User: A tryptophan stands out among the helices of this site on cytochrome c oxidase subunit VIb from leotiomyceta. How do substitutions change a 65-residue minibinder against it?

Target: MGLFSSSQTQTKPPQPEASKDGGFIAPDRTARAQCWEGRDAFFACLEKNGIIDSVREDKKAREQCAPELAQFEKTCASSWVTYFKKRRVMEYQRDLTIKKLSAQGVQGQP

Starting binder: NPESPLGRFERIAMELATEAVTAFIKEGDLDGALQVIEEQAENPGLARRLYRIYEAEKERQRRAQ

This is the structural model for those sequences.
Amino acid sequence: MGLFSSSQTQTKPPQPEASKDGGFIAPDRTARAQCWEGRDAFFACLEKNGIIDSVREDKKAREQCAPELAQFEKTCASSWVTYFKKRRVMEYQRDLTIKKLSAQGVQGQP
Amino acid sequence: NPESPLGRFERIAMELATEAVTAFIKEGDLDGALQVIEEQAENPGLARRLYRIYEAEKERQRRAQ
């Protein structure tokens, strides 16, 4: 029932390379590319504005990066938006920890 | 070592991937769920666990049709 994806009829079947990325039912190869581009633009804006956690600082992100966030939310399903935002926070904090450990000469050892 | 400074982030990544796969499946975005699973290629135990969740939910949806 809910898996027929009829609400996604705006997606078109014909893809140029259509094979591994979802083929016919995911002619949203273009839509996925737009979602990824919106994600990257929003994240670049977050970096320019020093925003680390756009989930916790949602109001600040909307104030500083309104056009980018609007595009991101328009091109990606909300579940993808939430996932990418949370993943970015985890990856950012992980990368900071790696840098701190490298500066101390520790490479993830107890 | 799960108690290392970096082990915590592996656990958080596992939790995020599980949450995402579950949400995508419930929304009917099976391709999205598979993409998240494929992103866990460096953690085959997690990928296998997520794939079981994916298969179980796909079976549940099949029966509900």

Model: That is the target's Trp80, which initially meets binder helices 1 and 2. Helix 1 also runs along the target's Tyr83, Met90 and Leu101. Every structure and binding effect described here is computed, not measured.

User: What does F9G/I25F/D31V do?

Model: It is predicted to be severely damaging, and yields no reliable pose. The binder's Phe9, in helix 1, originally rests against the target's Met90, Gln93, Arg94 and Thr97, while Ile25 and Asp31 make little or no contact. Glycine removes the ring and tends to destabilize helices, a plausible but unisolated cause.

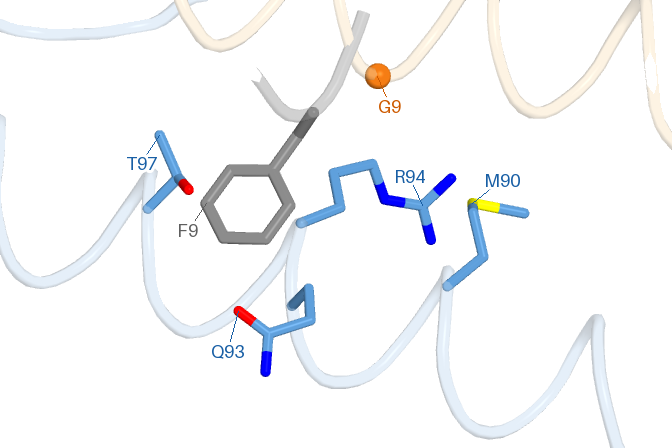
F9G beside the target's Met90, Gln93, Arg94 and Thr97, with the old side chain gray, the new orange and target residues blue. These views use one predicted model apiece and draw its polar contacts as dashes; the text counts only contacts that most of the models share.

User: And E27Q/E39D/Q40N?

Model: This design ranks higher and becomes the running best. Binder Gln27 keeps the hydrogen bond to the target's Ser79. In helix 2, Asp39 retains the salt bridge to target Arg87, and both it and Asn40 form hydrogen bonds to target Tyr83. Shorter polar side chains may fit that tyrosine better, although the binder's Asp29 and Gln35 lose contacts.

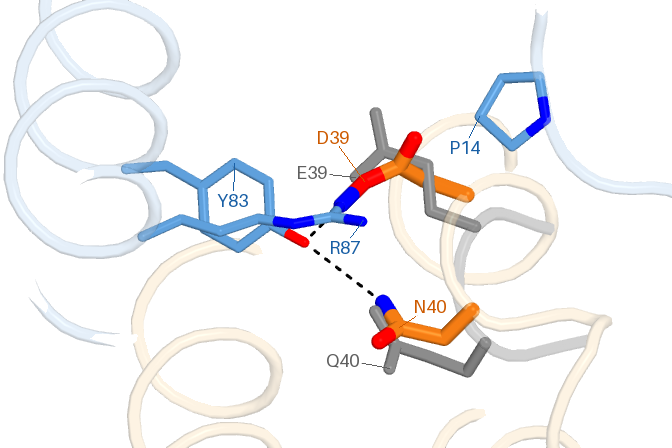
E39D/Q40N with the target's Pro14, Tyr83 and Arg87.

User: What about E38T?

Model: It is expected to reduce affinity. Neither residue at this helix 2 position holds a steady target contact, yet the pose moves. Threonine's branched side chain suits helices poorly, which might explain an indirect effect.

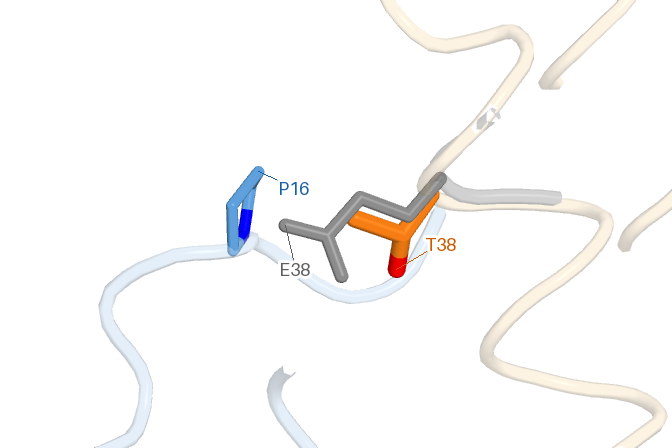
E38T near the target's Pro16.

User: How does I53V fare?

Model: It is predicted to be advantageous and is carried forward. This helix 3 position has no stable target contact before or after, but binder Gln35 regains its packing against target Trp36. The smaller side chain may let the helices settle differently.

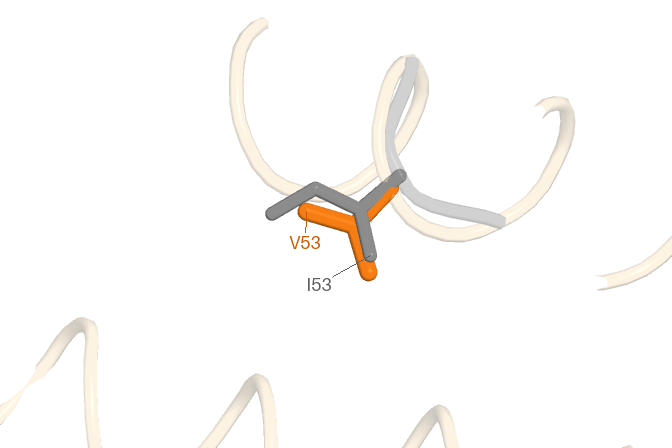
I53V, with no target residue near enough to draw.

User: What happens with P5K/A17I/F24L?

Model: It ranks far lower than the running best. In helix 1, positions 5 and 17 still only graze the target, while Leu24 keeps target Trp80 but loses Ser79, both of which phenylalanine reaches. The binder shifts, gaining contacts with target Leu101 and Arg94 and shedding others. Losing the ring may matter, but the substitutions cannot be separated.

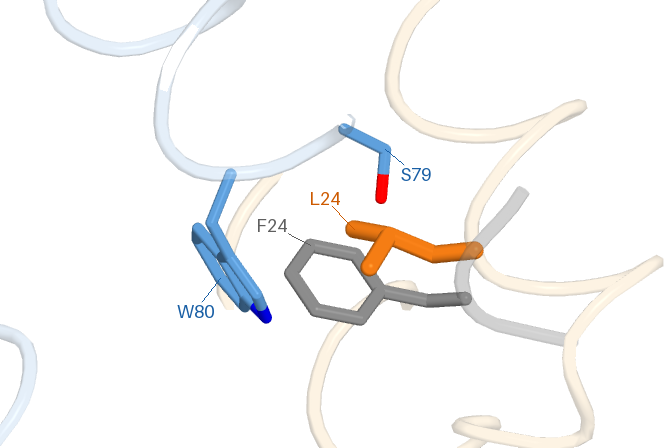
F24L with the target's Ser79 and Trp80.

User: And L16R/E19Q?

Model: A large reduction in affinity is expected. Midway along helix 1, Leu16 lies against the target's Tyr83 and Lys86, and Glu19 pairs with that lysine. Arg16 merely brushes target Met90, Gln19 loses the salt bridge, and the shifted pose drops hydrogen bonds to target Ser79 and Tyr83. Adding positive charge and removing negative charge probably suits this basic patch poorly.

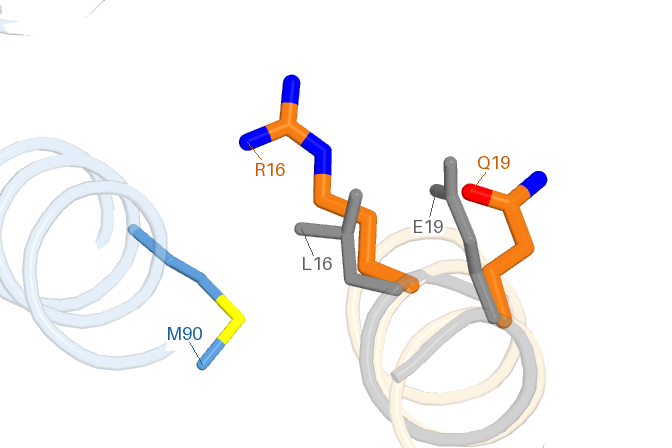
L16R/E19Q with the target's Met90.

User: What does D29G do?

Model: It is predicted to be very damaging. The binder's Asp29, in the loop before helix 2, hardly reaches target Pro27, yet with glycine there, helix 2 loses contacts with the target's Trp36, Tyr83 and Arg87. The aspartate may steady the loop that positions this helix.

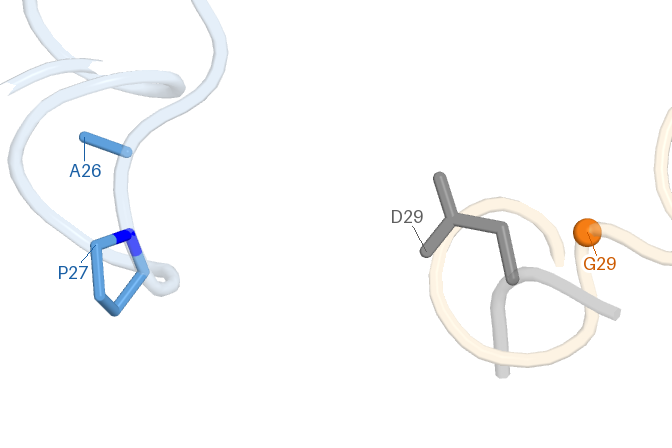
D29G near the target's Ala26 and Pro27.

User: How about P5A/G32S?

Model: This pair is expected to enhance affinity greatly, giving a new running best. Binder Gly32 only skims the target, whereas Ser32 packs against target Trp80 and hydrogen-bonds to it. Ala5, like proline, just grazes target Thr97, and binder Leu6 loses some packing. Serine's hydroxyl offers the clearest explanation, though alanine may contribute.

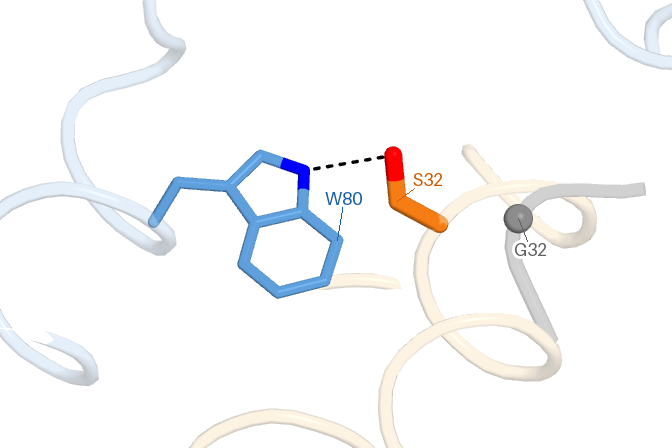
G32S with the target's Trp80.

User: What comes of L16D/F24Y?

Model: It ranks far lower, with no trustworthy pose. Aspartate puts a short, charged group where binder Leu16 covers target Tyr83 and Lys86, and tyrosine adds a hydroxyl where binder Phe24 meets target Ser79 and Trp80. Either could disturb the packing.

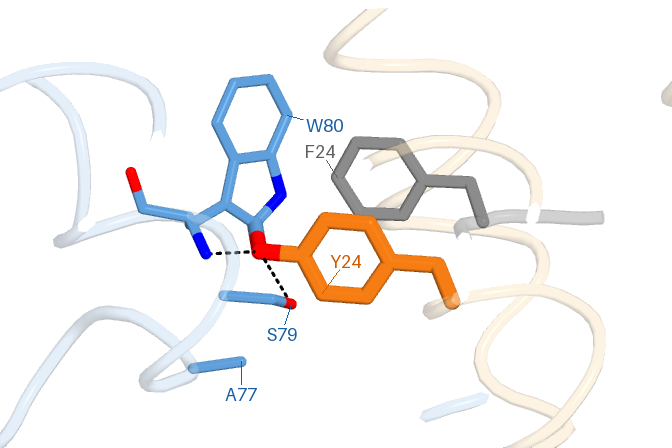
F24Y with the target's Ala77, Ser79 and Trp80.

User: And L6V/F24N?

Model: The prediction is again severely damaging. Binder Val6 loses leucine's light contacts, and Asn24 holds target Trp80 but not Ser79. Binder Asn40 trades target Tyr83 for Arg87, while Gln27 and Asp39 lose their polar links. A small amide may be a poor replacement for a broad ring.

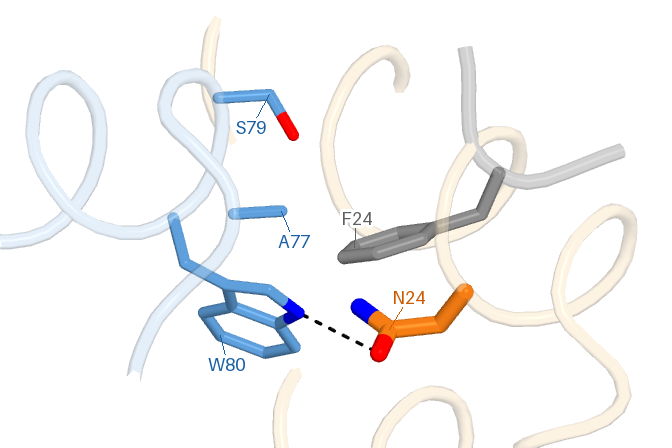
F24N with the target's Ala77, Ser79 and Trp80.

User: What about N1Q/F24L/R60E?

Model: Affinity is expected to fall sharply. Binder positions 1 and 60 make no lasting target contact, and Leu24 now keeps target Ser79 but loses Trp80. Both designs with leucine here cover only part of phenylalanine's patch, suggesting that the ring matters, though both include other substitutions.

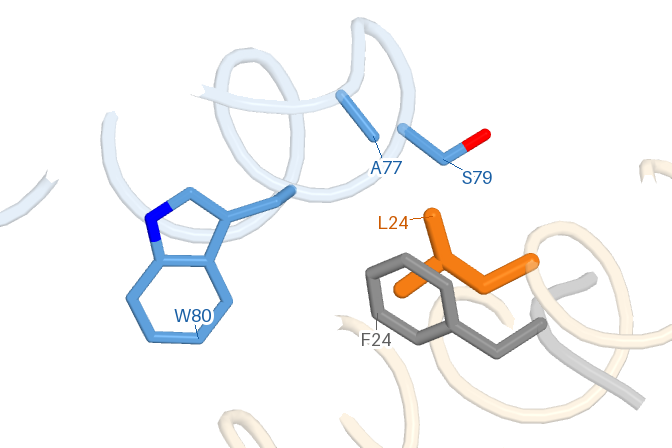
F24L beside the target's Ala77, Ser79 and Trp80.

User: How does D39K compare?

Model: It is predicted to be tolerated, ranking about level, and is not kept. Binder Lys39 gives up the salt bridge to target Arg87 but makes a backbone hydrogen bond with it and lies against the target's Trp36, Trp80 and Phe84. Packing by its long chain may offset both that loss and the nearby positive charge of target Arg39.

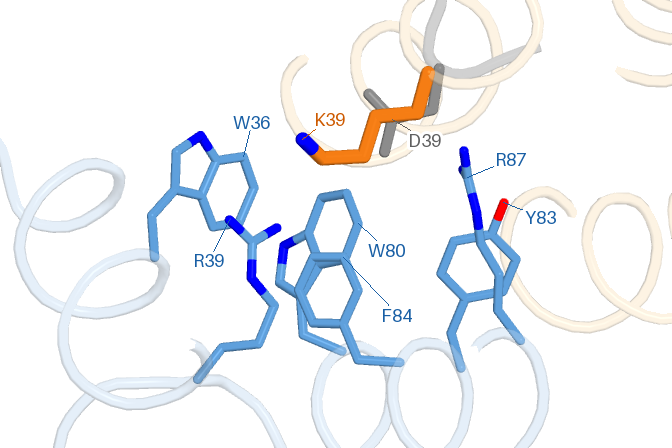
D39K with the target's Trp36, Arg39, Trp80, Tyr83, Phe84 and Arg87.

User: And F9Y/L16F?

Model: The ranking is essentially unchanged, so the running best stays. Binder Tyr9 preserves the ring's packing and adds a hydrogen bond to target Thr97. Phe16 keeps leucine's partners and also reaches target Arg87 and Met90. Both sites seem to have room for aromatics, without a net predicted gain.

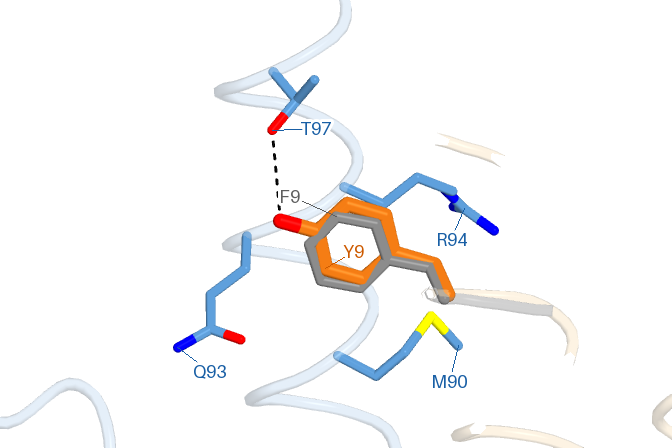
F9Y with the target's Met90, Gln93, Arg94 and Thr97.

User: What does A20L do?

Model: It ranks lower. In helix 1, Ala20 sits against target Tyr83, and leucine extends to Ser79 and Trp80 as well. However, binder Ser32 loses its hold on that tryptophan, and Gln35 leaves target Trp36. The extra bulk appears to crowd helix 2 away.

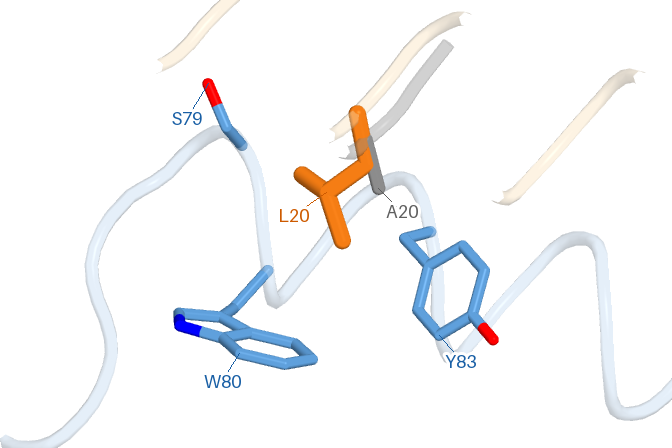
A20L with the target's Ser79, Trp80 and Tyr83.

User: How about Q27E/S32G/Y51R?

Model: It is predicted to be strongly damaging. Binder Glu27 still bonds to target Ser79, and position 51 in helix 3 stays off the interface, but Gly32 loses serine's packing and hydrogen bond with target Trp80. This fits a role for serine, although the new charges could also hurt.

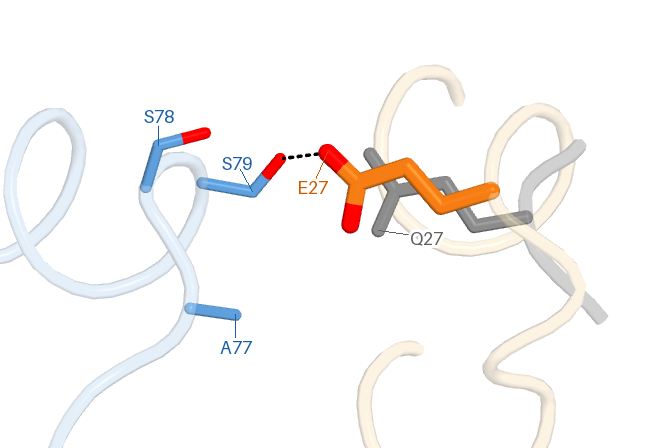
Q27E with the target's Ala77, Ser78 and Ser79.

User: And A17D/Q27L/Y54A?

Model: These substitutions are expected to reduce affinity. Binder Asp17 engages target Tyr83 and Arg87, while Leu16, Asp39 and Asn40 lose contacts with those residues, suggesting competition. Leu27 cannot keep glutamine's hydrogen bond to target Ser79. Position 54 has no steady target contact, but shrinking it might loosen the fold.

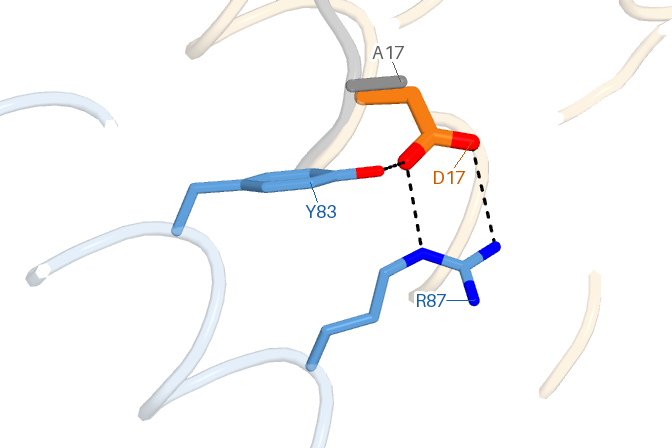
A17D with the target's Tyr83 and Arg87.

User: What about F9Y/A13S/L16F?

Model: It is predicted to be tolerated, with no real gain, and is not carried forward. The binder's Tyr9 and Phe16 repeat their earlier contacts, while Ser13, like alanine, only brushes target Met90. The added hydroxyl appears to change little.

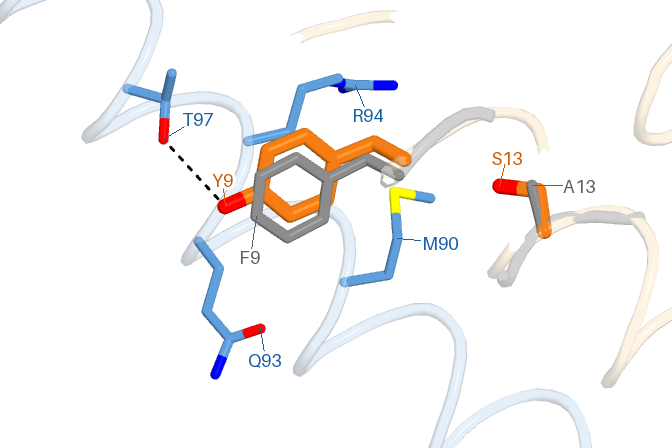
F9Y/A13S with the target's Met90, Gln93, Arg94 and Thr97.

User: And L6I?

Model: It ranks about the same, leaving the running best in place. Early in helix 1, leucine lightly touches the target's Arg94, Thr97, Ile98 and Leu101, whereas isoleucine settles against Ile98. This edge seems to accept either hydrophobic shape.

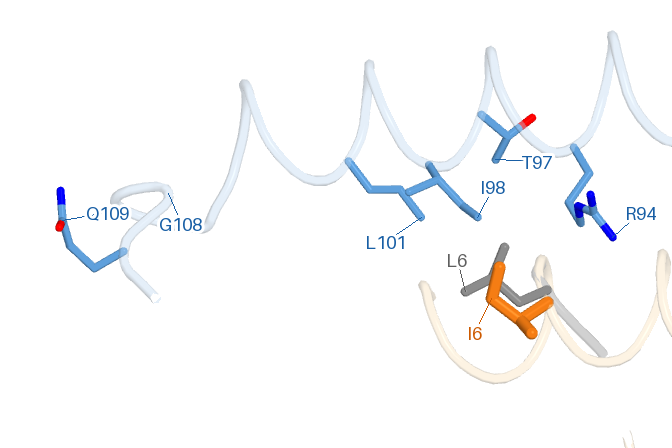
L6I with the target's Arg94, Thr97, Ile98, Leu101, Gly108 and Gln109.

User: Which design is best overall?

Model: The one carrying P5A/E27Q/G32S/E39D/Q40N/I53V, which ranks far higher than the start and has a confidently predicted interface.

Its sequence: NPESALGRFERIAMELATEAVTAFIKQGDLDSALQVIEDNAENPGLARRLYRVYEAEKERQRRAQ

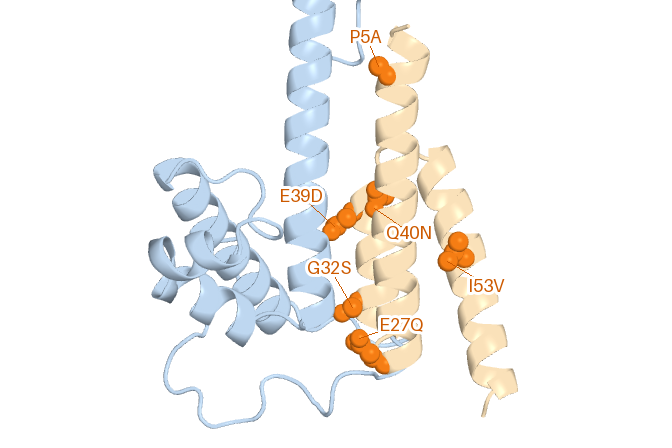
The final complex, with the target pale blue, the binder pale orange and side chains that differ from the start as orange spheres.

User: What does this target want from a binder?

Model: The predictions favor a hydrophobic stripe along binder helix 1: an aromatic at 9 against target Met90 through Thr97, leucine or phenylalanine at 16 against Tyr83 and Lys86, a small alanine at 20, and phenylalanine at 24 against Ser79 and Trp80.

Polar binder residues complete the modelled interface: Glu19 for target Lys86, Gln27 for Ser79, Ser32 for Trp80 and Asn40 for Tyr83. Binder position 39 accepts either aspartate pairing with target Arg87 or lysine lying along the aromatics. Away from the contact surface, the predictions favor the binder's Asp29, Glu38 and Val53.

They argue against bulk at binder position 20, glycine at 29 and threonine at 38. Less certainly, because those substitutions come in combinations, they also disfavor glycine at 9 or 32, charge at 16 and replacing Phe24.